# A nanobody against a Desulfovibrionaceae regulator, mutation by mutation

The target is a putative transcriptional regulator from Desulfovibrionaceae, possibly one domain of it.

Target sequence: MQSSIPTNLTHLSRQERLRIWMQRKGITFTALARELDVTPNAVSKLCHQSTMPTRRHAALLGLGVPVELLPTPCDLKTGPKPRVQQSQPE

Starting nanobody, numbered sequentially along the chain: QVQLVETGGGLVQAGGSLRLSCVASGGGFIIQVMGWFRQAPGKERDFVAGINIGSGSTYYQDSVKGRFTISRDNAKNTVYLQMNSLKPEDTAVYYCKAVATPPSNPDRLHFVWGRGTLVTVSS

Predicted structure:
Amino acid sequence: MQSSIPTNLTHLSRQERLRIWMQRKGITFTALARELDVTPNAVSKLCHQSTMPTRRHAALLGLGVPVELLPTPCDLKTGPKPRVQQSQPE
Amino acid sequence: QVQLVETGGGLVQAGGSLRLSCVASGGGFIIQVMGWFRQAPGKERDFVAGINIGSGSTYYQDSVKGRFTISRDNAKNTVYLQMNSLKPEDTAVYYCKAVATPPSNPDRLHFVWGRGTLVTVSS
Repeated sequence: MQSSIPTNLTHLSRQERLRIWMQRKGITFTALARELDVTPNAVSKLCHQSTMPTRRHAALLGLGVPVELLPTPCDLKTGPKPRVQQSQPE
Repeated sequence: QVQLVETGGGLVQAGGSLRLSCVASGGGFIIQVMGWFRQAPGKERDFVAGINIGSGSTYYQDSVKGRFTISRDNAKNTVYLQMNSLKPEDTAVYYCKAVATPPSNPDRLHFVWGRGTLVTVSS
């Protein structure tokens, strides 16, 4: 039998591998959020994106999350759109 | 169960240096990561620095890179935060944090906090 069953998890996304790691370690986004004093949705959303703010990336490393399971750290701009700091488009 | 005790906080002038210590005690647990968070009045608790105990890899918040250094003395189960070039915005209560595994279930992570030590940087 060829190893066509995922003998590996190499075709799983980074996000899928993160969820498997968390399940194995018995932790949830709620637990991580509590340690960081943020909402579970905020942590979950950060971890599903391709990048995350360097401050959050470092904090999750400080909670023991493997670096290969986290988005790339990037501080281009906070929020969903670029904006001028003195005014916010609506 | 793991207990963390921080020492070394105090009052220091801007530009000065301070060294925080965090001693981990409590038999049987294997410590995976230790590090520091801080909380200033009216702000969220924020990450400062951490060290993976097995690999020795360190990681820092950008605002402290080049000024703060985290290190560990494995024989003493102690983690240090050397803080140089201190600024008034570094004023906060500094909390030690550990991520540990119990011997009965080494795949399960436990999060432990210290009680905190106050650092005040005057201008």

All structures and binding outcomes here are predictions, with no measured affinities behind them.

## Trial 1: Y59E+F111R

The binder's Tyr59, in CDR2, rests on target Leu61, while Phe111, in CDR3, lies against target Glu35 and Leu63. Can charged side chains stand in for both rings?

Predicted affinity decreases relative to the starting design, which remains the running best. The variant has no reliable pose. Arginine could in principle pair with Glu35, but bringing charges up to two leucines probably costs more than that would return.

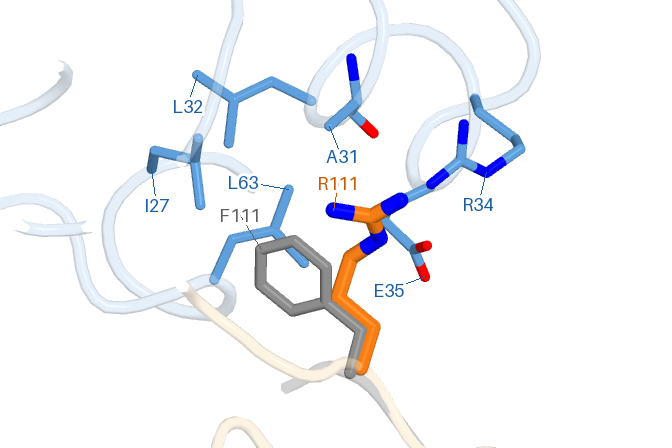
F111R overlaid on the earlier pose near target Leu32, Glu35 and Leu63, with the old side chain gray, the new one orange and target residues blue, as in all close-ups. Dashes in these pictures mark polar contacts in a single prediction; the text counts only contacts that most of the models share.

## Trial 2: V33A+L109I

Val33 in the binder's CDR1 grazes target Gly62 and Gly64. Leu109 in CDR3 meets target Trp21, Lys25 and Ile27, and forms a backbone-to-backbone hydrogen bond with Lys25. What do two conservative swaps do?

The calculation disfavors them and cannot place the binder with confidence. Isoleucine branches closer to the backbone than leucine and may fit this patch less well, though the smaller alanine could also be responsible.

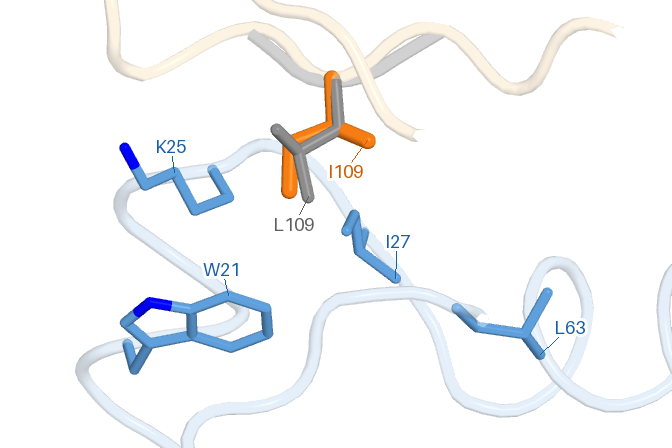
L109I beside target Trp21, Lys25, Ile27 and Leu63.

## Trial 3: V99M+R108W

In the binder's CDR3, Val99 sits against target Leu63, and Arg108 only brushes target Lys25. How do larger hydrophobic residues fare here?

The predicted effect is negative, and no dependable binding geometry emerges. Methionine may be too long for the space beside Leu63, but its effect cannot be separated from the tryptophan's.

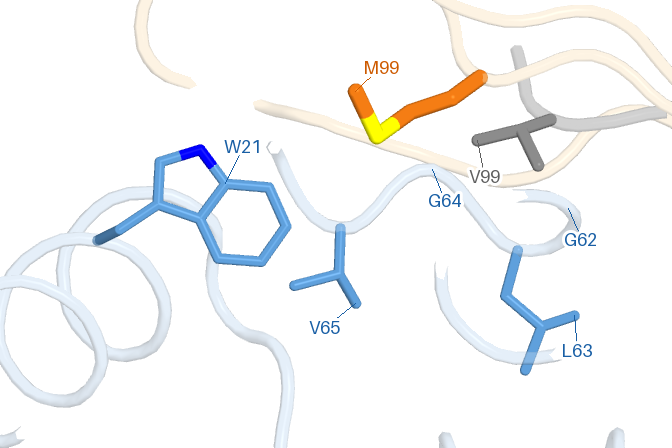
V99M near target Trp21, Gly62, Leu63 and Gly64.

## Trial 4: D107G+F111I

The binder's Asp107, in CDR3, lies at the fringe of target Arg24 and Lys25, and Phe111 covers target Glu35 and Leu63. What follows if the acid goes and the ring becomes aliphatic?

This variant is inferior by the score, with an uncertain pose. Glycine removes a negative charge near two basic residues and loosens the loop, while isoleucine offers less surface than a ring. Either could matter.

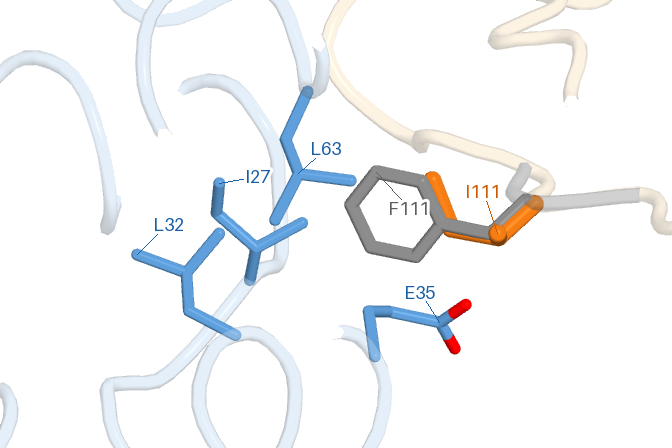
F111I overlaid on the earlier pose, with target Ile27, Leu32, Glu35 and Leu63.

## Trial 5: Y59N+F111Y

Binder Tyr59, on target Leu61, becomes a small amide, and Phe111, on target Glu35 and Leu63, gains a hydroxyl. Which way does this pair move the prediction?

Predicted affinity falls, and the complex is again unresolved. Asparagine seems a poor partner for a leucine, but without a trustworthy pose the two mutations cannot be told apart.

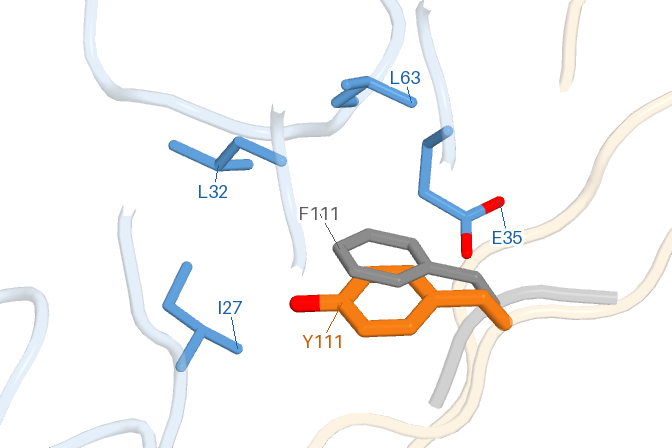
F111Y overlaid on the earlier pose, with target Ile27, Leu32, Glu35 and Leu63.

## Trial 6: V33L+F111V

Here the binder grows at Val33, which skims target Gly62 and Gly64, and shrinks at Phe111, beside target Glu35 and Leu63. Can bulk be moved from one site to the other?

The trade is disfavored by the calculation, which finds no convincing arrangement. Valine probably cannot span the surface the ring covered, and leucine may crowd the target's backbone.

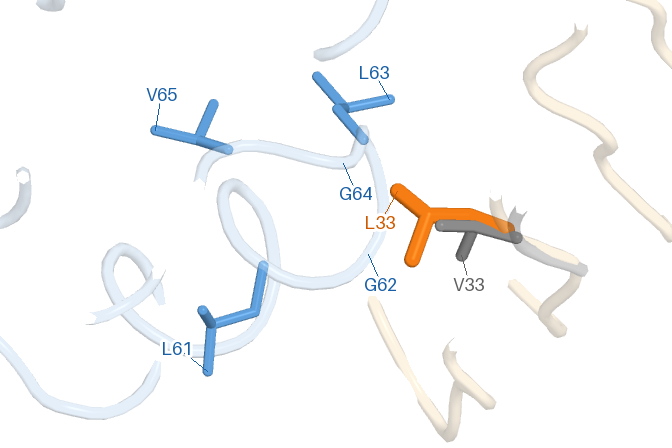
V33L overlaid on the earlier pose, next to target Gly62, Leu63 and Gly64.

## Trial 7: V99L+F111G

Binder Val99 and Phe111 both touch target Leu63, and Phe111 also reaches Glu35. What happens when one lengthens and the other loses its side chain?

The predicted effect is negative, with no reliable pose. One extra carbon at position 99 is unlikely to replace an entire ring. The starting design is still the running best.

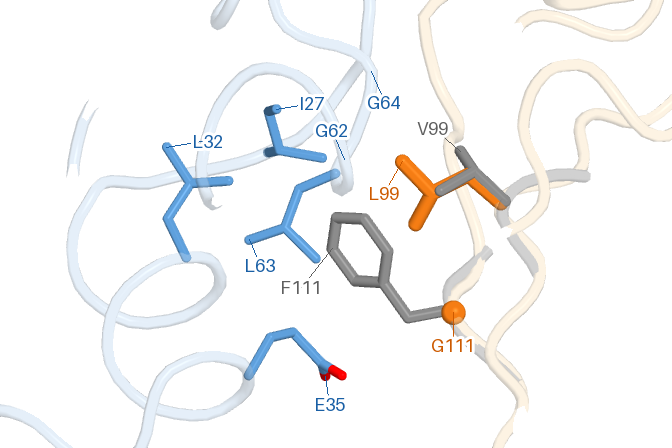
V99L+F111G overlaid on the earlier pose, with target Leu32, Glu35 and Leu63.

## Trial 8: K97H+P106A

Lys97 in the binder's CDR3 forms a salt bridge with target Glu35, and Pro106, further along the loop, grazes target Lys25. What is the effect of exchanging them for histidine and alanine?

Predicted affinity increases greatly, and this becomes the running best. His97 hydrogen-bonds to Glu35 and also leans on target Leu63, while binder Phe111 gains contact with target Leu32. Ala106 makes no lasting contact. A compact polar ring plausibly suits a site where an acid adjoins a leucine, although removing proline may also let the loop settle differently.

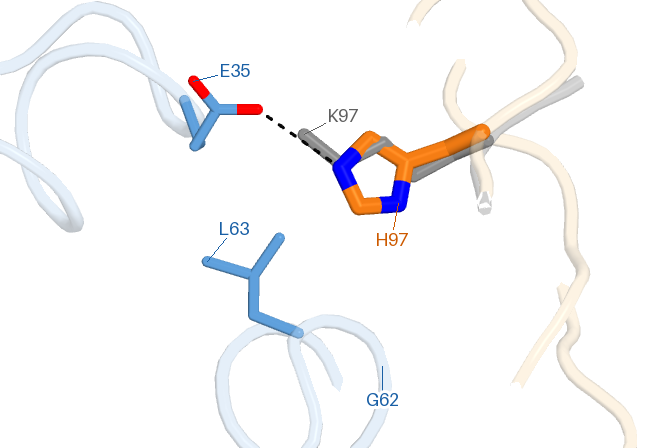
K97H beside target Glu35, Gly62 and Leu63.

## Trial 9: Y59F+F111L

In the running best, binder Phe111 touches target Ile27, Leu32, Glu35 and Leu63, while Tyr59 still meets target Leu61. How do phenylalanine at 59 and leucine at 111 compare?

They are far inferior by the score and are not kept. Phe59 holds Leu61 and adds target Gly62, and binder Asp46 gains packing against target Arg55. Leu111, however, loses Leu32 and Leu63, and binder His97 loses its hydrogen bond to Glu35. These losses point to the missing ring at 111 as the likelier cause.

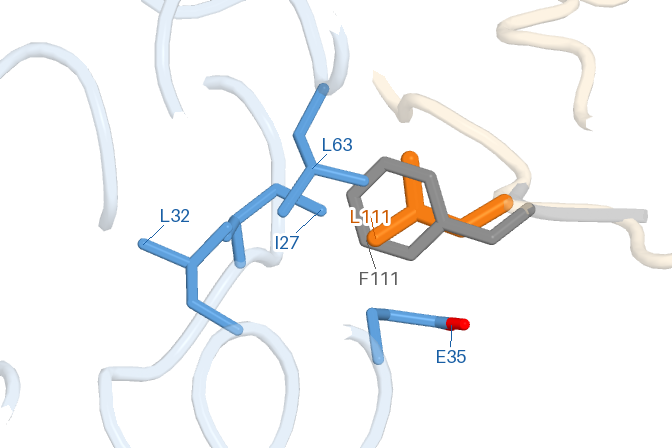
F111L among target Ile27, Leu32, Glu35 and Leu63.

## Trial 10: R108Y+F111Y

Binder Arg108 makes glancing contact with target Lys25 and Gly26, and Phe111 fills the patch of target Ile27, Leu32, Glu35 and Leu63. What does tyrosine do at both positions?

Predicted affinity is essentially unchanged, so the running best stays. Tyr108 rests on Gly26. Tyr111 gives up Ile27, keeps the other three partners and hydrogen-bonds to the backbone of Leu63. Either aromatic ring appears acceptable in this background, which hints that asparagine was the greater problem in trial 5.

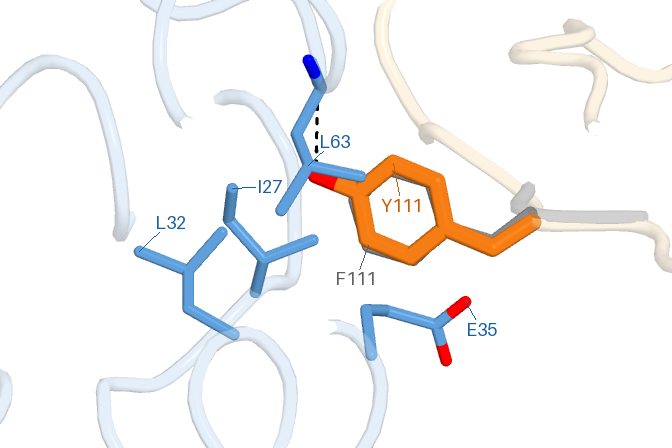
F111Y among target Ile27, Leu32, Glu35 and Leu63.

## Trial 11: D107E+L109Y

Binder Asp107 hardly reaches target Arg24 and Lys25. Leu109 lies on target Trp21, Lys25 and Ile27, with its backbone bonded to that of Lys25. What comes of extending both side chains?

The calculation favors the pair, and both mutations enter the running best. Glu107, one carbon longer, forms a salt bridge with Arg24. Tyr109 preserves the leucine's contacts, adds target Gly64 and hydrogen-bonds to its backbone. Greater reach probably helps, though the credit cannot be divided between the two.

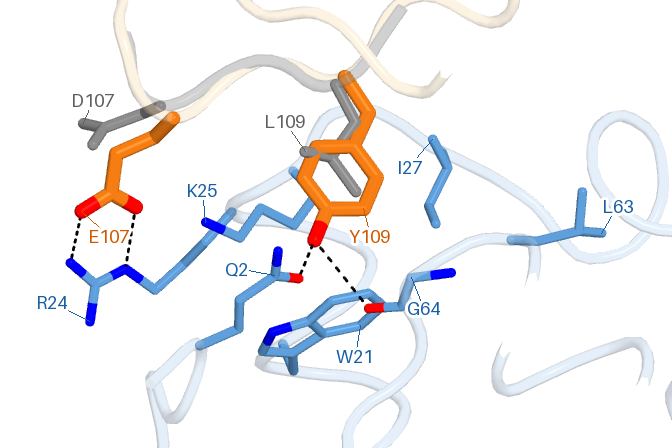
D107E+L109Y with target Trp21, Arg24, Lys25, Ile27 and Gly64.

## Trial 12: V33T+V99H

Binder Val33 lies just within reach of target Gly62 and Gly64, and Val99 presses on target Leu63. How does this region respond to polar side chains?

Predicted affinity drops sharply, the binder loses its well-defined pose, and the mutations are discarded. Threonine is close to valine in shape, so the bulkier histidine is the more obvious suspect. Every replacement tried at 99 is larger than valine and disfavored, suggesting limited room, though each comes with a second mutation.

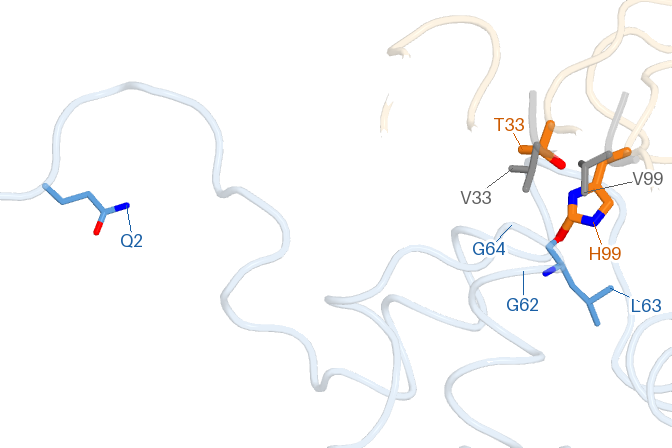
V33T+V99H near target Gly62, Leu63 and Gly64.

## Trial 13: N52Y+Y59G

In the binder's CDR2, Asn52 has no consistent target partner, while Tyr59 contacts target Leu61. Can the tyrosine be moved from 59 to 52?

The predicted effect is negative, leaving the running best in place. Tyr52 hydrogen-bonds to the backbone of Leu61, but Gly59 makes no stable contact, and the binder's framework Phe37 loses target Leu36. The new bond apparently does not repay the lost nonpolar packing.

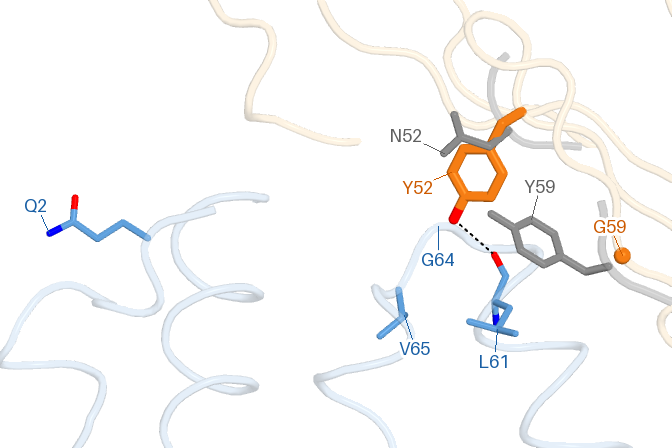
N52Y+Y59G near target Leu61, Gly64 and Val65.

## Trial 14: Y109K+F111T

Binder Tyr109 spans target Trp21, Lys25, Ile27 and Gly64, with hydrogen bonds to the backbones of Lys25 and Gly64. Phe111 covers target Ile27, Leu32, Glu35 and Leu63. Can lysine and threonine take over these roles?

The calculation strongly disfavors them and gives no credible pose, so neither is retained. Two broad packing surfaces disappear together, and the lysine would probably bring positive charge close to target Lys25.

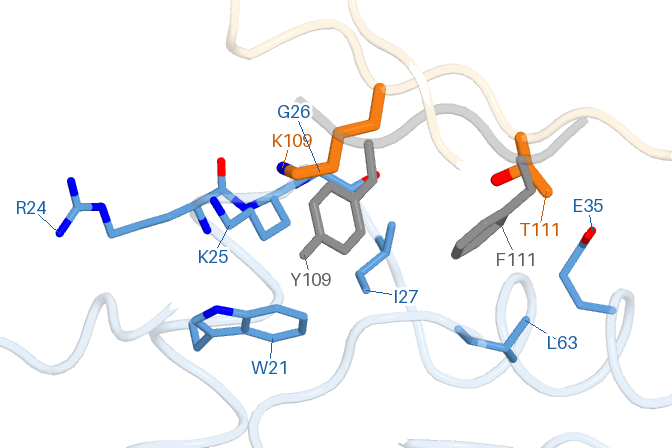
Y109K+F111T overlaid on the earlier pose, with target Trp21, Lys25, Ile27, Glu35 and Leu63.

## Trial 15: E107Y+Y109R

Binder Glu107 pairs with target Arg24, and Tyr109 links target Trp21, Lys25 and Ile27 to Gly64. What if the ring shifts to 107 and arginine takes its place?

The variant is markedly inferior by the score and is set aside. Tyr107 trades the salt bridge for packing on Arg24 and a backbone hydrogen bond with target Gly26. Arg109 still touches Lys25 and Ile27, but loses Trp21, Gly64 and both hydrogen bonds, and sits close to the like charge of Lys25. Binder His97 also loses its bond to target Glu35. As in trial 14, a positive charge seems ill suited to this basic edge.

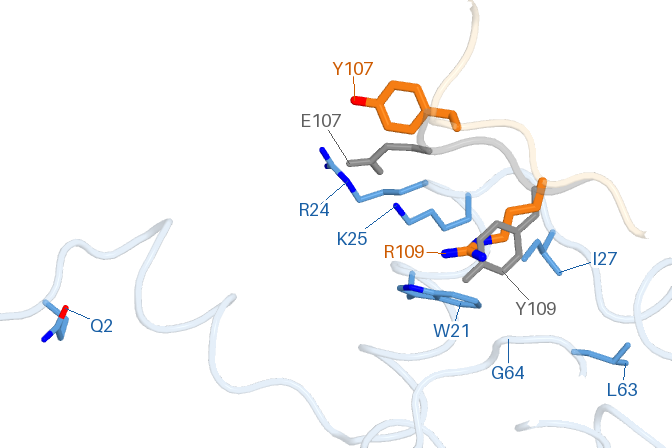
E107Y+Y109R with target Trp21, Arg24, Lys25, Ile27 and Gly64.

## Trial 16: G54V+Y59I

Gly54 in the binder's CDR2 makes no regular contact with the target, and Tyr59 rests on target Leu61. How do two branched aliphatic residues fare?

Predicted affinity increases, making this the running best. Ile59 touches target Ala58 as well as Leu61, and the binder's framework Arg45 gains contact with target Asp37, although Glu107 loses its salt bridge to target Arg24. Isoleucine may fit this nonpolar helix face more snugly. Val54 stays clear of the target, so the contacts do not explain any part it plays.

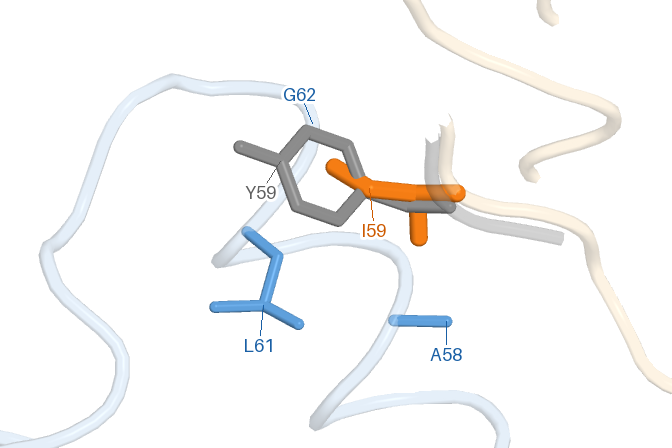
Y59I beside target Ala58, Leu61 and Gly62.

## What the target asks of a binder

The best design overall carries G54V+Y59I+K97H+P106A+D107E+L109Y. It is far superior to the start by the score, and its interface is predicted with confidence.

Final sequence: QVQLVETGGGLVQAGGSLRLSCVASGGGFIIQVMGWFRQAPGKERDFVAGINIVSGSTIYQDSVKGRFTISRDNAKNTVYLQMNSLKPEDTAVYYCHAVATPPSNAERYHFVWGRGTLVTVSS

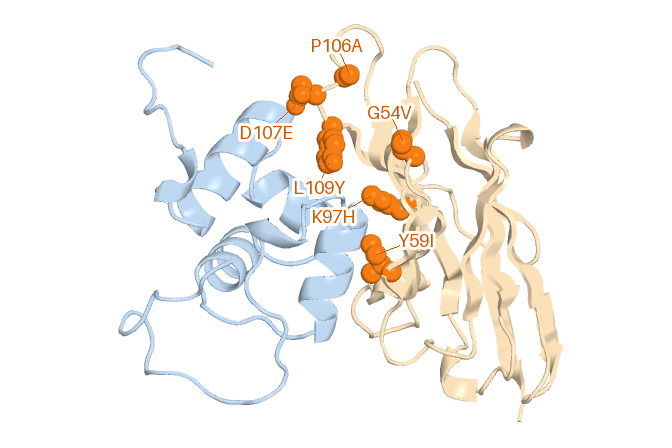
The whole final complex, with the target pale blue, the binder pale orange and the side chains that differ from the start as orange spheres.

The predictions favor close packing around target Leu63 and Glu35. That means an aromatic ring at binder position 111, the compact valine at 99, and histidine at 97 to hydrogen-bond with Glu35. At the target's basic edge they favor tyrosine at 109, reaching from Trp21 to the Gly64 backbone, and glutamate at 107, which ends up packed on Arg24 and paired with Lys25. Position 59 does best with isoleucine against target Ala58 and Leu61.

The binder's framework, never mutated here, carries much of the rest. Phe37 meets target Leu36 and Leu63, and Phe47 covers target Ala58, Ala59 and Gly62. Binder Glu44 and Asp46 pair with target Arg56 and Arg55 respectively, Arg45 bonds to the backbone of target Arg34 and Glu35, and Trp113 also bonds to Glu35.

The calculations argue against losing the ring at 111, placing positive charge at 109, enlarging 99, replacing Val33, or putting glycine, asparagine or glutamate at 59. Because every mutation is tested in a pair, these preferences are inferences, and they are strongest where several trials agree.